Side-chain changes in a minibinder for a BlaI/MecI/CopY family regulator

The target is a BlaI/MecI/CopY family transcriptional regulator from an Omnitrophica bacterium, possibly a single domain of the protein.

Target sequence: MITLNKEELTPNETVVLSIIYELGEADVYDVLEYIKNEKDWQYTSVENFLSKLHAKGYVDRVKRSHRYRYKPKLPLGKVLGRVLDHLFRGILRDNPTPLVDYLLENRKLRPKDEKILRSLIDTVIQDDNKAE

The starting design is a helical minibinder of 79 residues: MKNLSKKKQKKAKRLFRMGAILAAEVIIRRRKRGKKVPEFVIAFLDLMLDGYAKLLEILGDDTEEAEYLKKILEEVKND

The site is largely helical. It combines a hydrophobic surface, including target Leu80, Val83, Leu84, Leu87 and Ile91, with a more polar stretch around Thr14, Ser18, Glu22 and Glu38. All structures and binding outcomes here are computed predictions, with no affinity measurement behind them. Mutations are in the binder, and each variant is made from and compared with the working design, the best so far.

(1) With Arg29Met/Lys54Ala, the binder is predicted to grip the target more loosely than the starting design does. In helix 1, Met29 retains the packing but loses arginine's hydrogen bond to target Ser18 and salt bridge to Glu38. In helix 2, Ala54 still meets target Tyr102. The lost polar bonds are a plausible cause, though neither mutation is isolated.

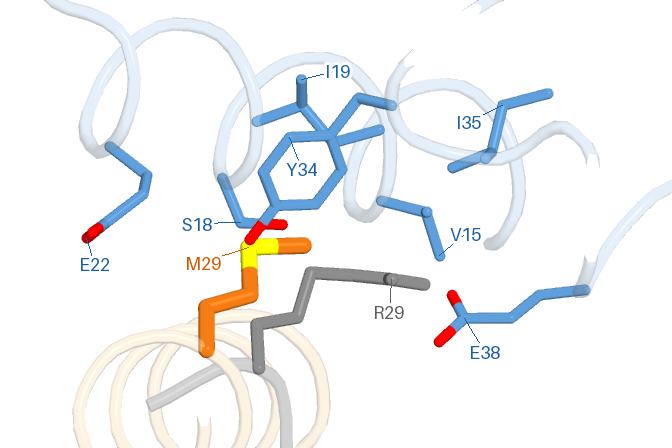
Arg29Met near target Ser18, Tyr34 and Glu38, with the old side chain gray, the new one orange and target residues blue. Only one of the repeated predictions is pictured each time, with dashes for its possible hydrogen bonds; the discussion ignores those that don't recur across predictions.

(2) The Val41Asn variant is expected to associate less readily. Both residues at this helix 2 position merely graze target Leu76, so the contacts do not explain the loss.

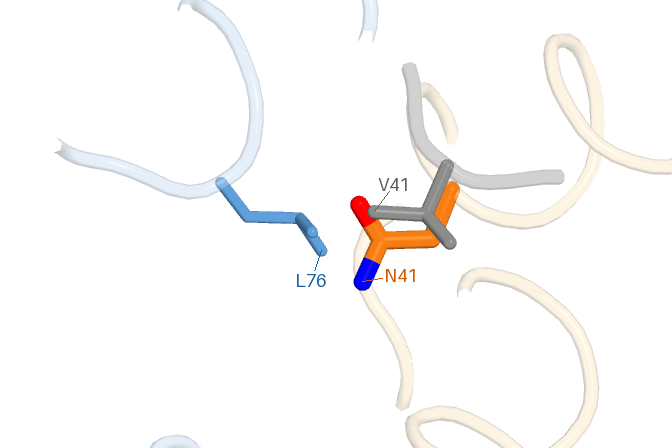
Val41Asn beside target Leu76.

(3) Glu25Phe appears strongly unfavorable to predicted binding. The ring lies against target Val15, as the glutamate did, while binder Arg30 loses its salt bridge to target Glu22. A bulky side chain here may shift helix 1.

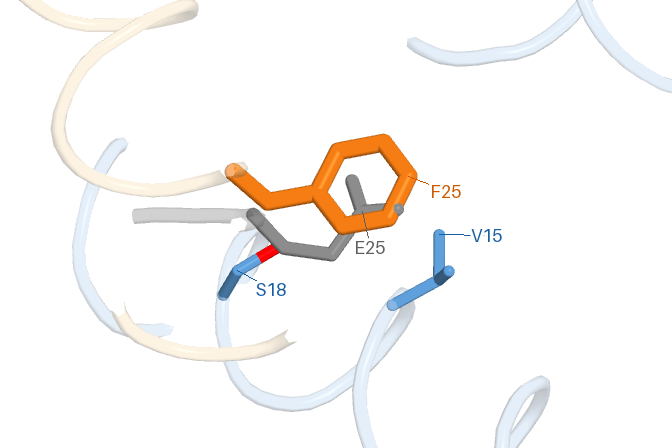
Glu25Phe with target Val15 and Ser18.

(4) When Lys11Glu/Glu25Asn is modeled, the complex is stabilized, and this variant becomes the working design. In helix 1, Lys11 scarcely reached target Glu8, whereas Glu11 hydrogen-bonds to target His86 and touches Ile91. Asn25 keeps the contact with target Val15. Either the new bond or the smaller, neutral residue at 25 could be responsible.

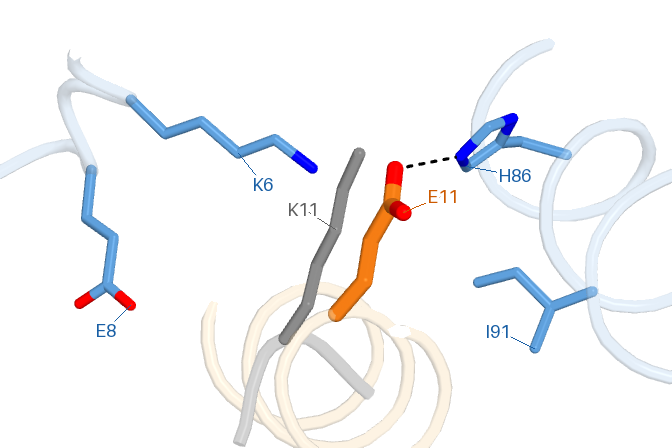
Lys11Glu with target Glu8, His86 and Ile91.

(5) For Val41Ile, predicted binding is down. Isoleucine makes fuller contact with target Leu76, although binder Lys32 no longer rests against target Glu38. Since asparagine also fares worse, valine may simply fit best between the helices.

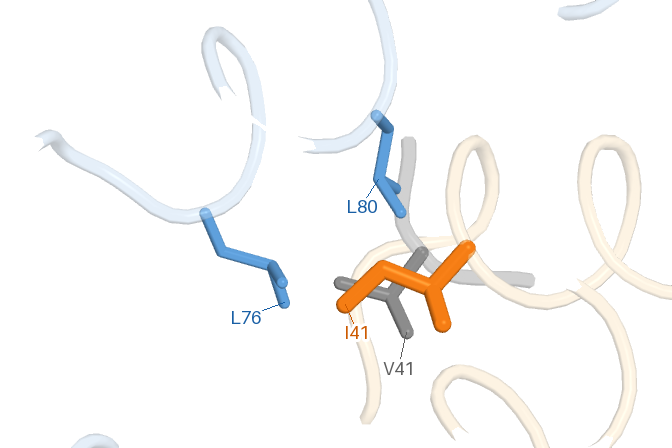
Val41Ile beside target Leu76 and Leu80.

(6) Once Ile21Phe is made, the binder is predicted to grip more tightly, and the mutation is carried forward. Isoleucine reached only target Thr14; the ring also covers Pro11, a favorable partner for an aromatic face, which probably explains the gain. Further along helix 1, Asn25 now lies against target Thr14, and Lys32 hydrogen-bonds to the backbone of target Tyr34.

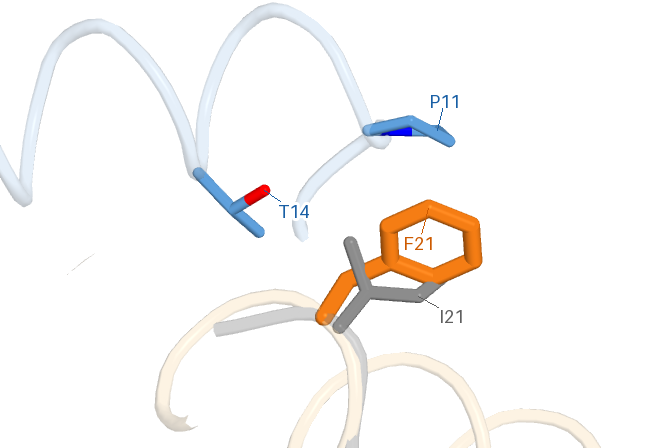
Ile21Phe with target Pro11 and Thr14.

(7) The Leu22Ile variant is expected to associate about as readily as the working design, which stays unchanged. This helix 1 side chain keeps target Thr14 and exchanges Leu17 for Leu9, apparently an even hydrophobic trade.

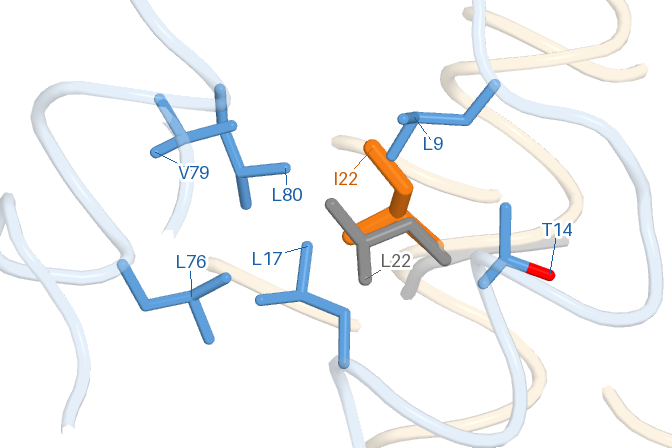
Leu22Ile among target Leu9, Thr14 and Leu17.

(8) Val26Tyr seems unfavorable to binding in the model. The ring keeps target Leu76 and reaches Tyr21 but leaves Ser18. Binder Asn25 and Lys32 also lose contacts with target Thr14 and Tyr34, respectively, suggesting that the added bulk displaces helix 1.

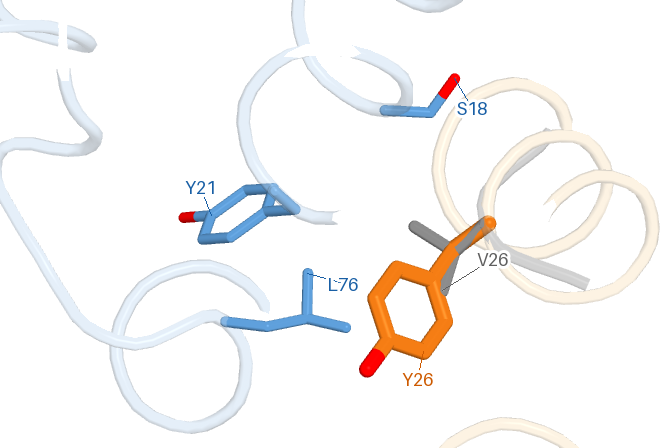
Val26Tyr with target Ser18, Tyr21 and Leu76.

(9) Modeling Ala12Val/Met48His greatly destabilizes the complex. Val12, in helix 1, adds target Leu87 to its Ile91 contact, and His48, in helix 2, extends from target Leu87 to Val83 and Leu84. Burying a polar imidazole among these hydrophobic residues is probably costly, but crowding by Val12 could also contribute.

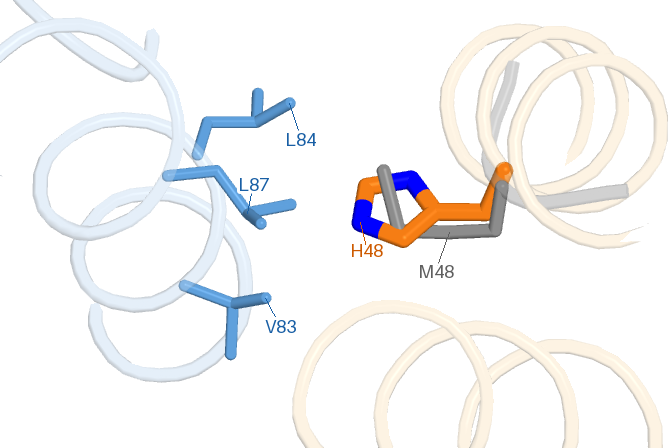
Met48His against target Val83, Leu84 and Leu87.

(10) For Val26Ser, computed binding is down. Serine hardly reaches target Ser18 and Leu76, both of which valine contacted. Taken with the tyrosine result, this suggests a space suited to a compact hydrophobic residue.

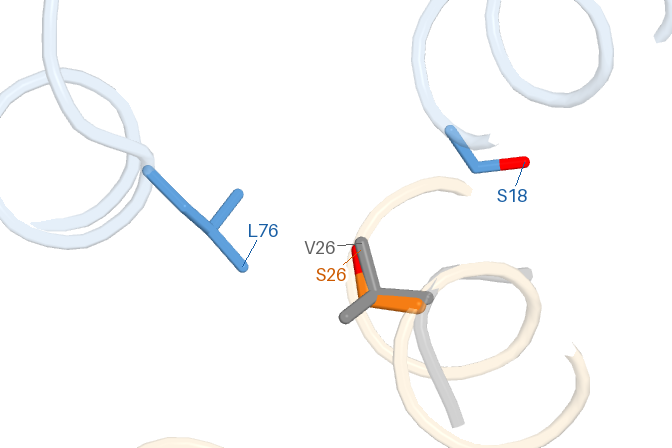
Val26Ser with target Ser18 and Leu76.

(11) With Asp50Thr, the binder is predicted to grip far more loosely. The helix 2 aspartate formed a salt bridge with target Lys108, whereas threonine finds no lasting partner. Binder Asn25 also loses its hydrogen bond to target Thr14, so the charge pair may help seat the whole binder.

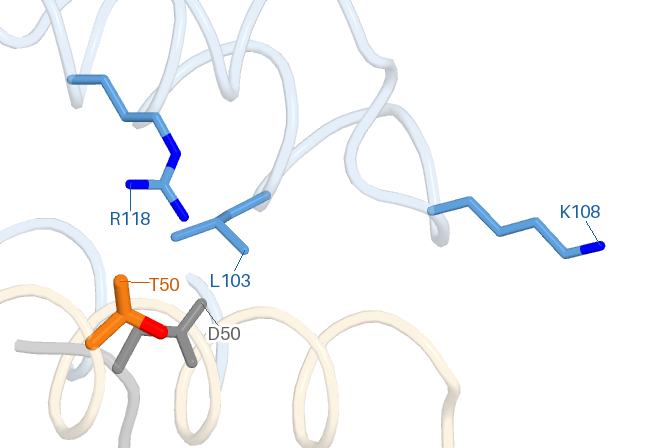
Asp50Thr near target Leu103, Lys108 and Arg118.

(12) The Ala12Phe/Arg30Met variant is expected to associate much less readily. Phe12 keeps target Ile91 and adds Gly90, while Met30, further along helix 1, gives up arginine's salt bridge to target Glu22. Crowding and the lost charge are both plausible causes and cannot be separated.

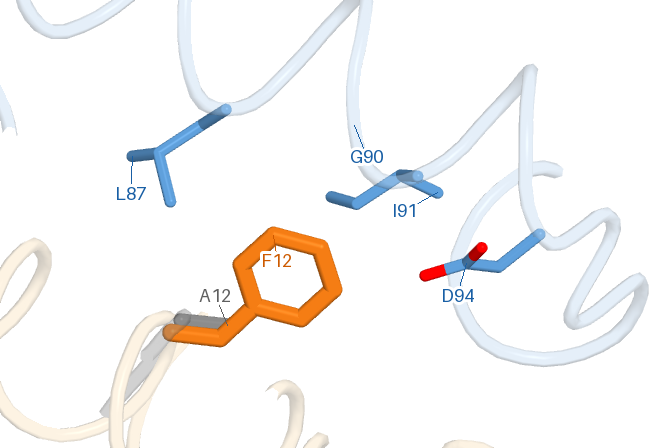
Ala12Phe near target Leu87, Gly90 and Ile91.

(13) Ala12Gly appears unfavorable to predicted binding. Without the methyl group, the contact with target Ile91 fades, and binder Phe21 slips off target Pro11. Alanine probably supplies both a close fit and a steadier helix.

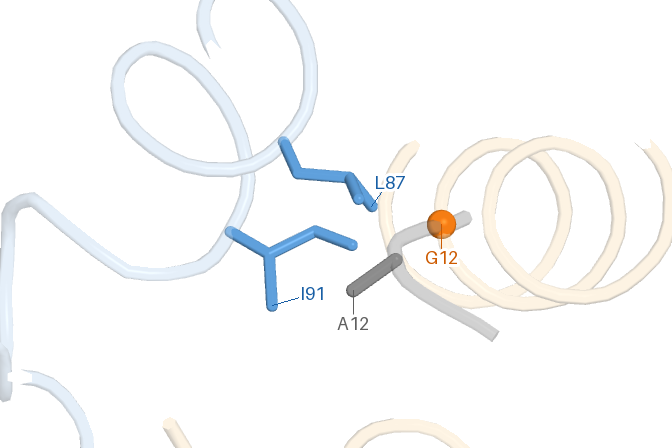
Ala12Gly beside target Leu87 and Ile91.

(14) When Asn3Gly/Phe44Gly is modeled, the complex is severely destabilized, and no reliable binding arrangement emerges. Asn3, in the N-terminal loop, only brushed target Asn95, whereas Phe44, in helix 2, lay against target Leu80, Val83 and Leu84. Losing that ring is the likelier cause, though it is not tested alone.

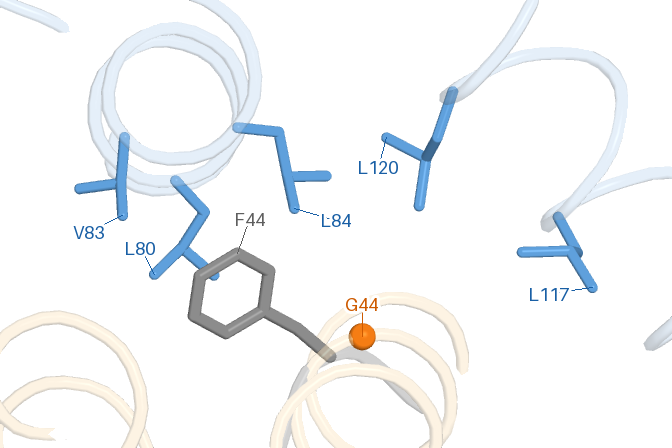
Phe44Gly with target Leu80, Val83 and Leu84.

(15) For Phe16Asn, predicted binding is essentially flat, and the working design is kept. The helix 1 ring contacted target Leu87 and Leu99, while asparagine only skims Leu87. A new contact between binder Leu4 and target Leu92 may compensate, or the ring may contribute little.

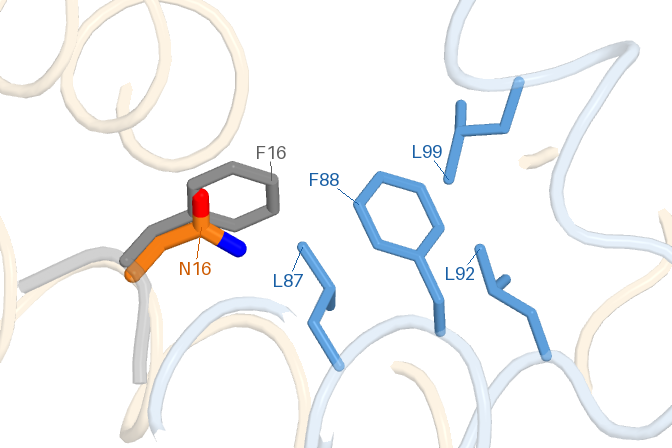
Phe16Asn near target Leu87, Leu92 and Leu99.

(16) Once Phe21Lys/Leu47Asn is made, the predicted grip is far looser. Lys21 loses target Pro11 and nearly all contact with Thr14. Asn47, in helix 2, largely withdraws from the patch that leucine occupied at target Phe88, Leu103 and Leu117. Both mutations remove hydrophobic packing, and their shares of the loss are unknown.

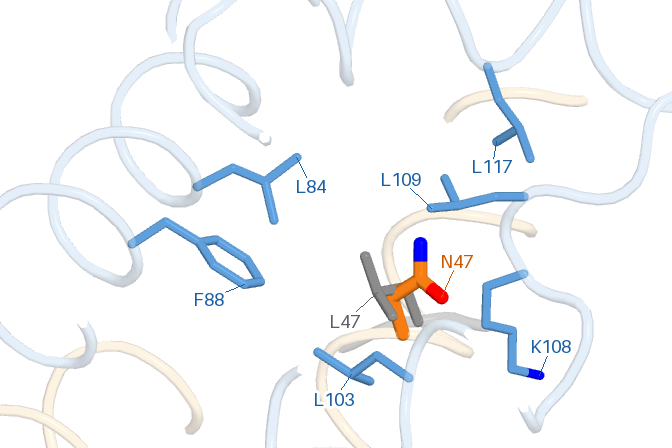
Leu47Asn among target Phe88, Leu103 and Leu117.

(17) The Asn3Asp variant is expected to associate about as readily as the working design and is not adopted. Glancing contact moves from target Asn95 to Pro96 and Thr97, consistent with a peripheral loop position.

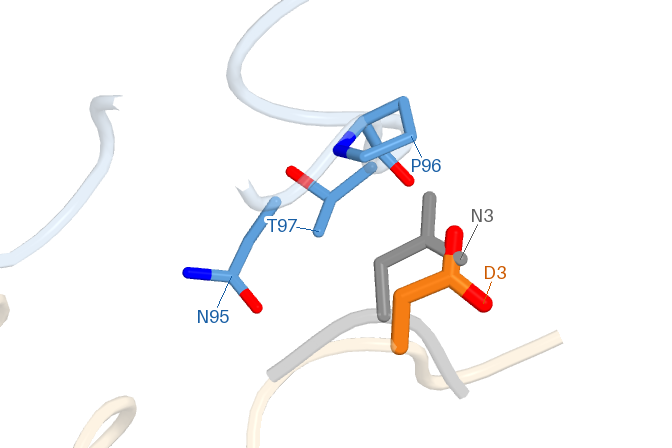
Asn3Asp near target Asn95, Pro96 and Thr97.

(18) Ala43Pro seems inconsequential for modeled binding and is not carried forward. Proline keeps target Asp113 but loses Leu117. It usually disrupts helices, and may be tolerated here because it sits early in helix 2.

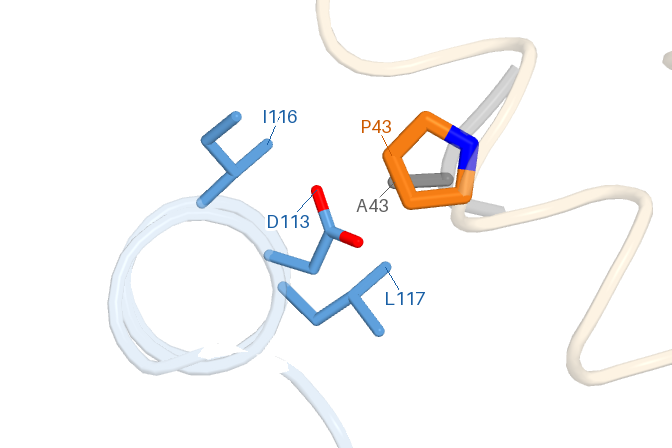
Ala43Pro with target Asp113, Ile116 and Leu117.

The best design overall is variant 6, which carries Lys11Glu/Ile21Phe/Glu25Asn and is predicted to bind far better than the starting design, with a confidently modeled interface.

Final sequence: MKNLSKKKQKEAKRLFRMGAFLAANVIIRRRKRGKKVPEFVIAFLDLMLDGYAKLLEILGDDTEEAEYLKKILEEVKND

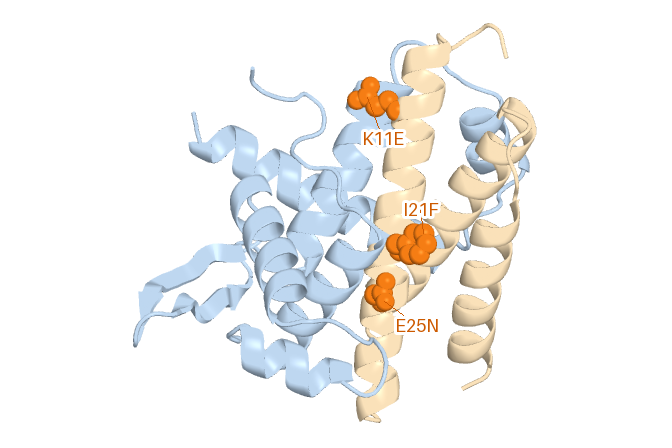
The final complex, with the target pale blue, the binder pale orange and side chains that differ from the start shown as orange spheres.

The predictions favor a hydrophobic face on binder helix 2, with Phe44 against target Leu80, Val83 and Leu84, Leu47 against target Phe88, Leu103 and Leu117, and Met48 against target Leu87. The evidence for these comes only from paired mutations. Single mutations support an aromatic residue at binder position 21 over target Pro11 and Thr14, alanine at 12 against target Ile91, and valines at 26 and 41 near target Leu76.

Around this packing, the models favor complementary charges: binder Asp50 with target Lys108 and, less certainly, binder Arg29 and Arg30 with target Glu38 and Glu22. Binder Glu11 and Asn25 are favored as a pair; in the final model, Glu11 rests on target Ile91 without a steady bond to His86, and Asn25 hydrogen-bonds to target Thr14. Binder positions 3, 16, 22 and 43 tolerate the substitutions tried. The predictions argue against large rings at 25 and 26, stripping the side chain at 12, breaking these salt bridges, and placing glycine or polar residues on the hydrophobic face of helix 2.